# Mutating a nanobody against a Spirochaetales phosphoesterase

The target is a phosphoesterase from Spirochaetales: MKFLVISDIHGSEGCLKTALASFPDFDMLVLCGDYLNHGPRNPLPEGWNPKGVAEILNPLSGKIACVRGNCDAEVDEMVLSFPCLSPYANIFAGGGRIFVHHGHLYERERLLSWLPEKTVIVSGHTHVALLEEDGGRIFFNPGSISLPKCPEGKTCGTIESDCSGIRRVALHSIEGKLLREIRL

The starting nanobody, numbered sequentially like the target: QVQLVESGGGLVQAGGSLRLSCAASGSIYIIYVSGWYRQAPGKERELVAAIWVDGDTYYADSVKGRFTISRDNAKNTVYLQMNSLKPEDTAVYYCNFDIIIRRGGGYLLEDYWGKGTPVTVSS

Structure prediction before any mutation:
């Protein structure tokens, strides 16, 4: 099973199109929050068009698992064709777990106390790409597709599973360049 | 189903002020974001200022500290107060609203544009 992992879109239709064009083959889209609103402390992203973001995401609603970011509100859920205000989501794939949260609600120590070993813990919020093991879990931030705060630039992620569990977690540029990976 | 009426443009001397307004009428449920674009002759249309449903604002660097966006939700109207005007502010100003409308038991986000109001700043 193939998962495309995107976070912190902040209304960038342009960057969303670039990421989806680079990764056309996925079974699920995992969205880690901050979909339409730019956020009051951010500049506007390249290709800013909140209507365009909604028009891209809404036809994909049957494939979306997502969570509430700190910029997301009830008005955003009105225009999106999927629930987007959950504080977290659990995805079970091949006996493995993917735990998704935006990153503004839960500290790493709390997540380590809650979640078993071999969990892939996905977050956003910081706009800083991260892929590392800690306490037998994988901590994965795909970065921001539009407003990066790290040298990697505009990034997204992929997760691959089979009947034995989660097999690969990878960080890419939105143009499709592999930057970092963990194989399981 | 939604119409935008712009007003407040015209000719002004450098250093002067103008207040643009844009009123939306029709089938409006929620105004998600509204704002002003401008287009000078021979140039691309650029975003000048915007205000979101939650009150967050955006300003282009070229107008920060001189222009102020505000709204009156009861009148579905957005305002652009333009102070310390410069000849470089000469353009046609367009209001733009992204509006949530009710359609078929759900909601849609649709965008609407005004016809434009000319602003000329003489030196």
């Amino acid at each position: 099973m193939k998962f495309l992992v995107i976070s912190d879109i902040h209304g960038s239709e342009g960057c969303l199109k670039t990421a989806l064009a680079s990764f056309p083959d996925f079974d699920m889209l995992v969205l880690c929050g901050d979909y339409l609103n730019h956020g009051p402390r951010n500049p506007l992203p390249e290709g800013w068009n909140p209507k365009g973001v909604a028009e891209i995401l809404n036809p994909l609603s049957g494939k979306i698992a997502c969570v509430r970011g700190n910029c997301d509100a009830e008005v955003d859920e009105m225009v999106l064709s999927f629930p987007c205000l959950s504080p977290y989501a659990n995805i079970f794939a091949g006996g493995g777990r993917i735990f998704v949260h935006h990153g503004h609600l839960y500290e790493r120590e709390r997540l380590l106390s809650w979640l078993p070993e071999k969990t892939v813990i996905v977050s956003g919020h910081t706009h800083v790409a991260l892929l590392e093991e800690d306490g037998g879990r994988i901590f994965f931030n795909p970065g921001s597709i539009s407003l990066p705060k790290c040298p990697e630039g505009k990034t997204c992620g992929t997760i691959e599973s089979d009947c034995s569990g989660i097999r690969r977690v990878a960080l890419h540029s939105i143009e499709g360049k592999l930057l970092r990976e963990i194989r399981l | 189903q939604v119409q935008l009426v712009e007003s407040g443009g015209g000719l002004v001397q450098a250093g002067g002020s103008l207040r643009l307004s844009c009123a939306a009428s029709g089938s409006i449920y929620i105004i998600y974001v509204s704002g002003w674009y401008r287009q000078a002759p021979g140039k691309e249309r650029e975003l000048v200022a915007a205000i979101w449903v939650d009150g967050d604002t955006y300003y282009a660097d070229s107008v920060k500290g001189r222009f102020t966006i505000s709204r009156d939700n009861a009148k579905n109207t957005v305002y652009l107060q333009m102070n310390s005007l410069k000849p470089e502010d000469t353009a046609v100003y367009y209001c733009n609203f992204d509006i949530i409308i009710r359609r078929g038991g759900g909601y849609l986000l649709e965008d609407y544009w005004g016809k434009g109001t000319p602003v000329t700043v003489s030196s």

All structures here are computed, and every verdict on binding is a prediction from the modelled interface, not a measurement.

## Step 1: D54->K and L109->R

The binder's D54 (CDR2) hydrogen-bonds to target N37, while its L109 (CDR3) lies against target P50, K51 and V79. With both mutated, it is predicted to bind worse than the template, the best design so far, here the starting sequence. No reliable pose emerges. Arginine may suit neither the nonpolar patch nor K51's positive charge, though K54 could share the blame.

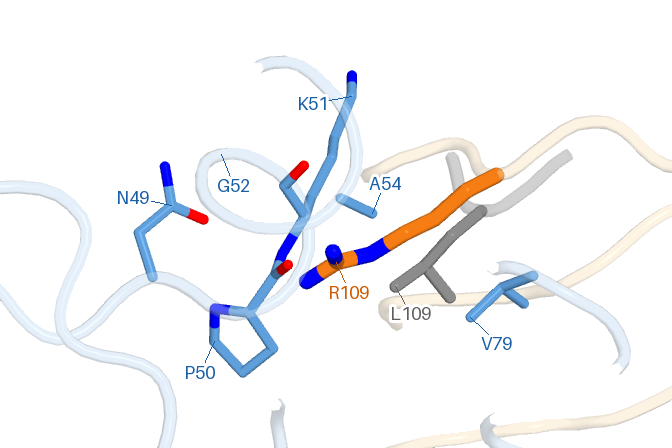
L109->R, overlaid on the earlier pose near target P50, K51 and V79, with the old side chain gray, the new orange and the target blue. Throughout, dashed lines are the polar contacts of just the one model drawn; the text counts only contacts that most of the models share.

## Step 2: Y29->F and D56->E

Y29 in CDR1 rests on target M78, and D56 in CDR2 on target P40. Predicted binding is about the same, so the template stays. Both contacts persist, suggesting that neither needs the tyrosine hydroxyl or an acid of exact length.

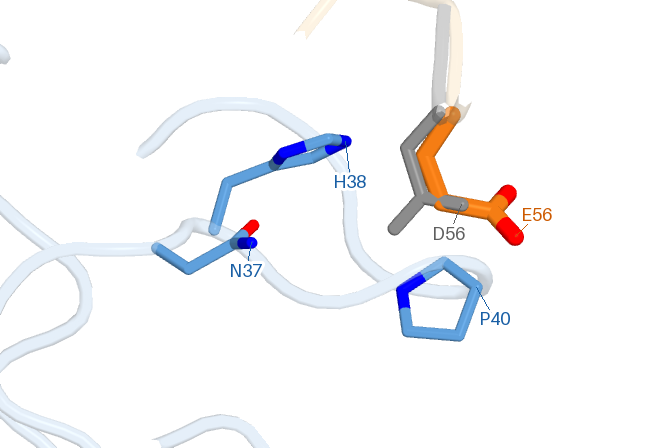
D56->E beside target N37, H38 and P40.

## Step 3: D54->Y and D56->K

These mutations replace the aspartates that meet target N37 and P40. The variant is predicted to bind about as well as the template and is not adopted. Y54 trades the hydrogen bond for contact with target A73 and V75, while K56 still meets P40. Neither negative charge seems essential.

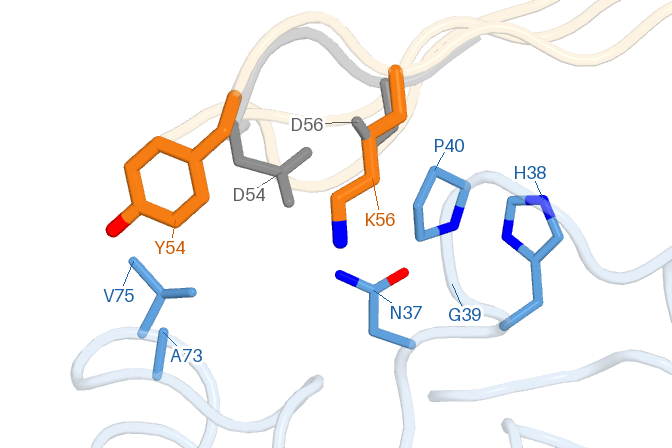
D54->Y and D56->K near target N37, P40, A73 and V75.

## Step 4: I100->M

I100 in CDR3 sits against target V79. With methionine there, the binder is predicted to bind far worse, and its placement becomes uncertain. A longer, flexible chain may fit this spot less well than a compact, branched one.

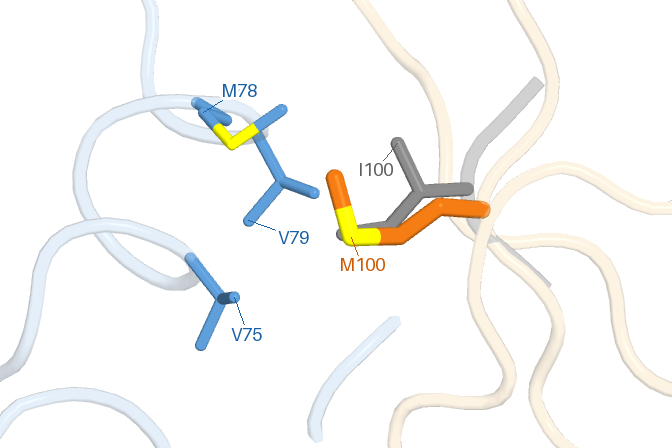
I100->M near target V75, M78 and V79.

## Step 5: W52->F and D54->N

W52 in CDR2 spans target H38, L44 and W48, and D54 bonds to N37. The prediction hardly moves, nor does the template change. F52 keeps H38 and W48 but loses L44, and N54 only grazes N37. A smaller aromatic ring appears adequate.

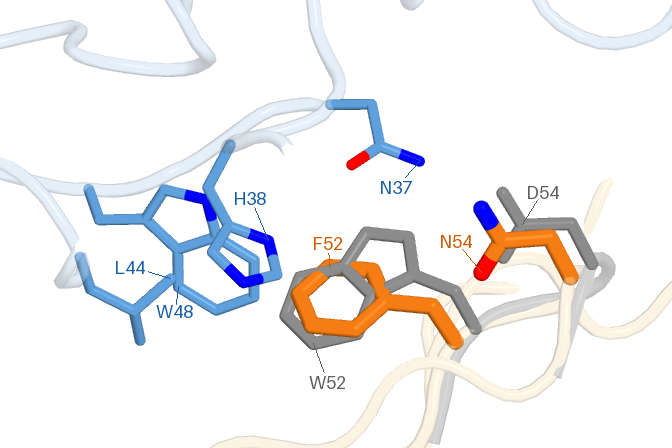
W52->F and D54->N with target N37, H38, L44 and W48.

## Step 6: I30->M

I30 in CDR1 touches target V75 and M78. The mutant is predicted to bind worse. M30 retains only V75, so isoleucine's branched shape probably covers this helical surface better.

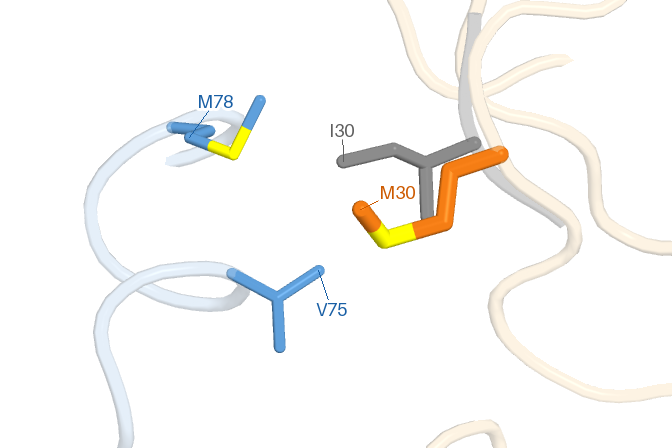
I30->M beside target V75 and M78.

## Step 7: W52->Q and E110->W

W52 covers target H38, L44 and W48, while E110 in CDR3 forms a salt bridge with target K51. Worse binding is predicted, and the model cannot place the binder with confidence. Losing either the aromatic face or the charge pair could be responsible.

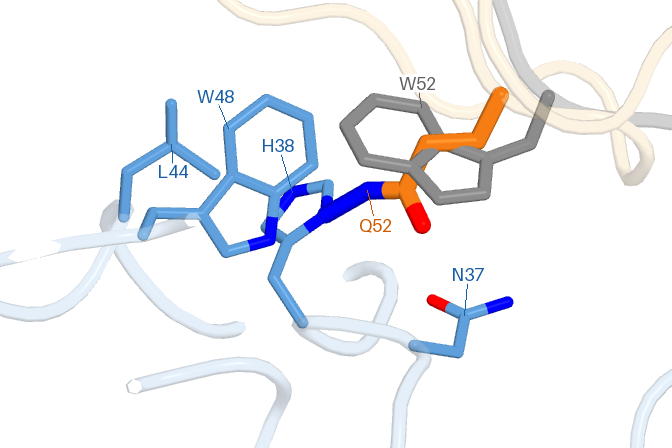
W52->Q among target N37, H38, L44 and W48.

## Step 8: D54->L and I100->V

The mutations remove D54's bond to target N37 and shorten the residue against target V79. This variant is predicted to bind better and becomes the template. L54 just brushes target A73, and V100 keeps V79. The contacts do not explain the gain or show which mutation supplies it.

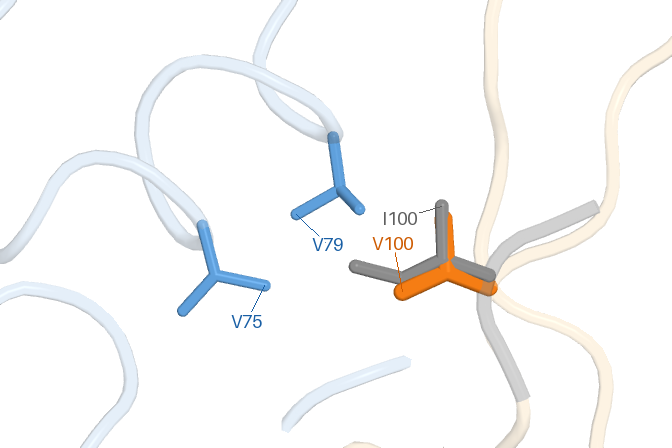
I100->V next to target V75 and V79.

## Step 9: D56->L and L109->A

D56 touches target P40, and L109 meets target P50, K51 and V79. The double mutant is predicted to bind far worse than the new template, with no dependable pose. Alanine removes much nonpolar surface, but this step alone cannot separate the two mutations.

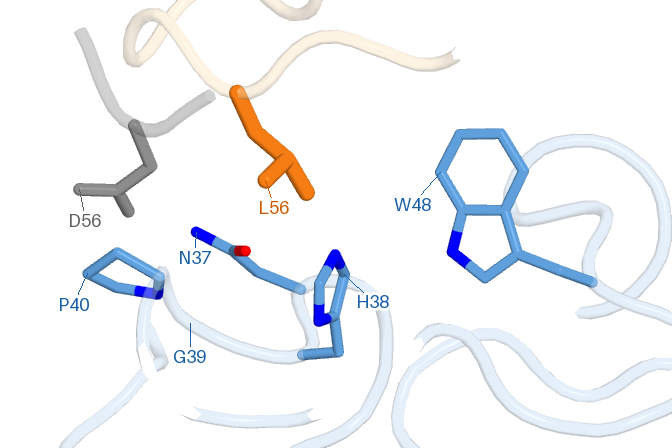
D56->L near target H38, G39 and P40.

## Step 10: L109->A

Now only the leucine against target P50, K51 and V79 is trimmed. Predicted binding is again far worse, and the pose again uncertain. This mutation is enough to account for the previous loss, probably because a methyl group cannot fill the space between proline, valine and the lysine's hydrocarbon stem.

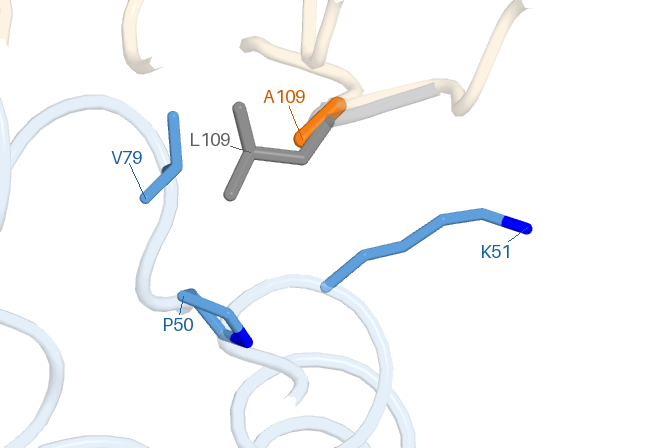
L109->A, overlaid on the earlier pose beside target P50, K51 and V79.

## Step 11: D98->L

D98 in CDR3 makes only glancing contact with target P50 and K51. Leucine is predicted to bind better and enters the template. It settles against both residues, while the binder's Y107 gains target V79 and its D111 stops resting against K51. Despite the lysine's charge, this position seems to reward covering hydrocarbon over offering an acid.

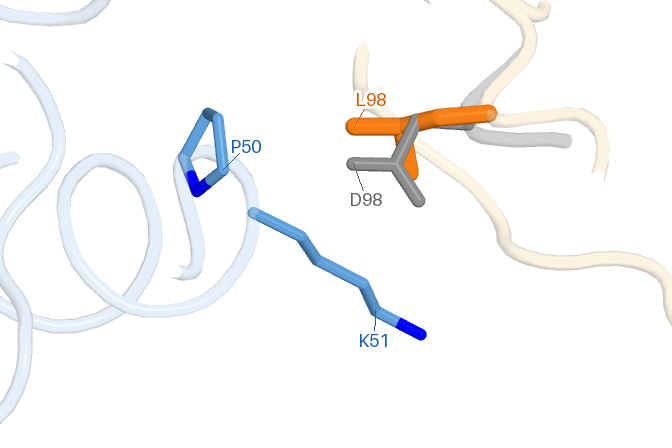
D98->L beside target P50 and K51.

## Step 12: Y32->F and L98->P

Y32 in CDR1 touches target P50 and V75 and hydrogen-bonds to target D76, while L98 lies on P50 and K51. The pair is predicted to bind far worse, and no trustworthy pose results. Phenylalanine lacks the hydroxyl that likely makes that bond, and proline may distort the base of CDR3. Either could be costly.

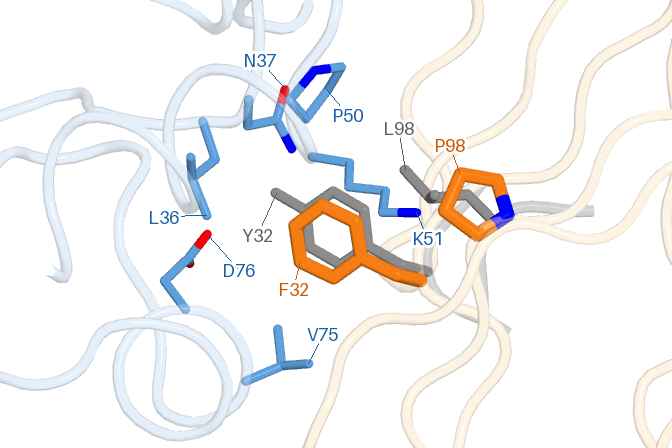
Y32->F and L98->P near target P50, K51, V75 and D76.

## Step 13: V53->F and L98->D

V53 in CDR2 skims target V75, and L98, against target P50 and K51, reverts to aspartate. Binding is predicted to be far worse. F53 makes fuller contact with V75, but D98 scarcely reaches its partners. The reversal agrees with step 11, although the bulky F53 may also contribute.

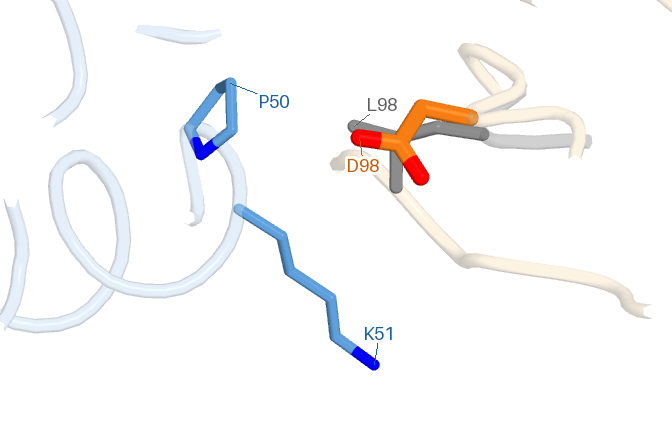
L98->D beside target P50 and K51.

## Step 14: T57->S and E110->I

T57 in CDR2 lightly touches target H38, and E110 pairs with target K51. The variant is predicted to bind worse. S57 keeps its faint contact, whereas I110 finds no lasting partner. The missing salt bridge is the likelier cause, consistent with step 7, though neither step isolates it.

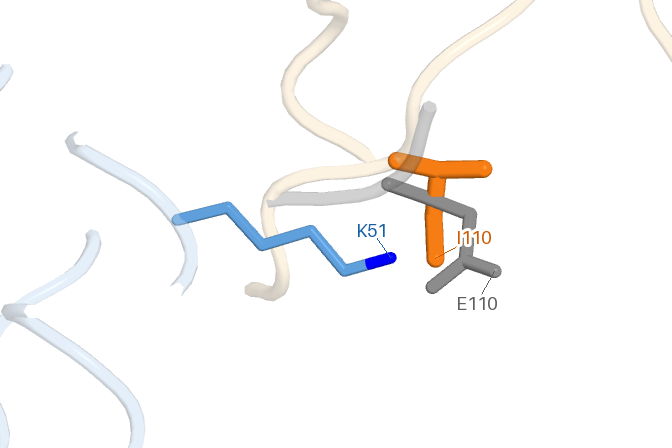
E110->I near target K51.

## Step 15: Y29->W and V100->F

Larger rings replace Y29, on target M78, and V100, on target V79. The result is predicted to bind far worse. W29 keeps M78, and F100 reaches V75, M78 and V79. Elsewhere the binder's Y32 gains V79, V53 presses on V75 and D56 hydrogen-bonds to N37, while Y107 loses V79. Added contacts evidently need not mean a better fit, and the rings may crowd their neighbours.

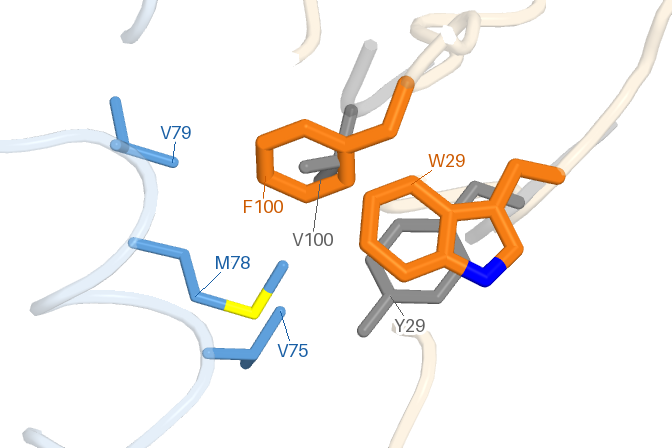
Y29->W and V100->F against target V75, M78 and V79.

## Step 16: D56->L and Y58->H

In CDR2, D56 touches target P40 and Y58 touches target L44. This pair is predicted to bind better and is carried forward. L56 extends along target H38, G39 and P40, while H58 keeps L44. Wider nonpolar coverage of the loop is a plausible reason, but H58 may also help.

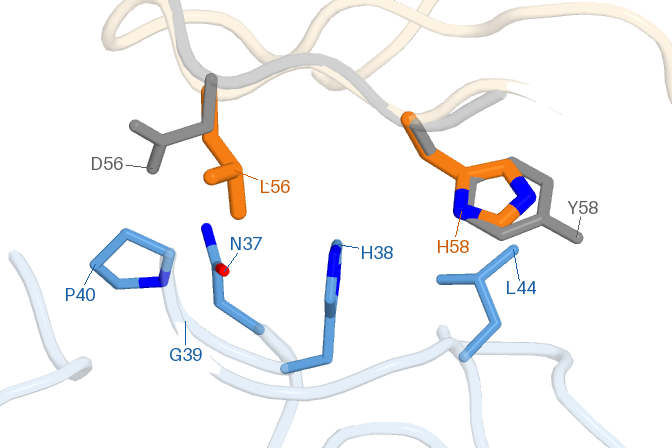
D56->L and Y58->H along target H38, G39, P40 and L44.

## The final design

The best design carries D54->L, D56->L, Y58->H, D98->L and I100->V. It is predicted to bind far better than the start, with a confidently modelled interface.

Its sequence is: QVQLVESGGGLVQAGGSLRLSCAASGSIYIIYVSGWYRQAPGKERELVAAIWVLGLTHYADSVKGRFTISRDNAKNTVYLQMNSLKPEDTAVYYCNFLIVIRRGGGYLLEDYWGKGTPVTVSS

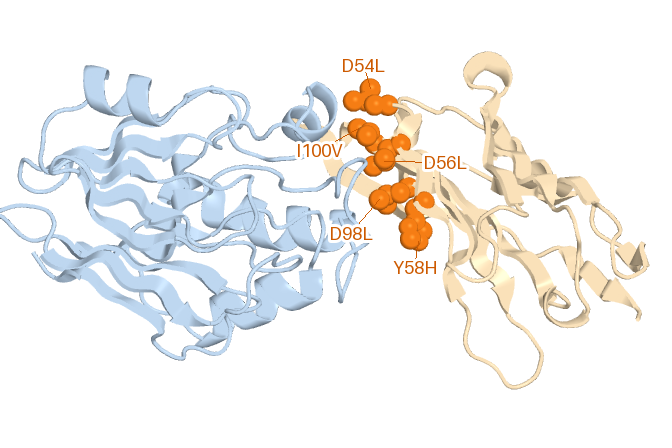
The final complex, with the target pale blue, the binder pale orange and side chains that differ from the start as orange spheres.

## What this target wants

The predictions favor well-fitted nonpolar side chains on the target's helical surfaces. Binder L98 and L109 cover K51, with L109 also reaching V79, and both are supported by single mutations. Branched I30 suits V75 and M78, and compact valine or isoleucine at 100 suits V79. The aromatic binder residues Y29 and Y107 add cover over M78.

On the target loop from H38 to W48, the predictions favor an aromatic residue at binder position 52, with L56 and H58 alongside. Leucine at 54 belongs to an improved pair, and the original bond to N37 appears dispensable. Two polar links look worth keeping, though neither is tested alone: binder Y32 to target D76, and binder E110 to target K51.

The clearest choices to avoid are alanine at 109, methionine at 30 or 100, and aspartate at 98. Arginine at 109, proline at 98, glutamine at 52 and phenylalanine at 100 are also suspect, but appear only in paired mutations.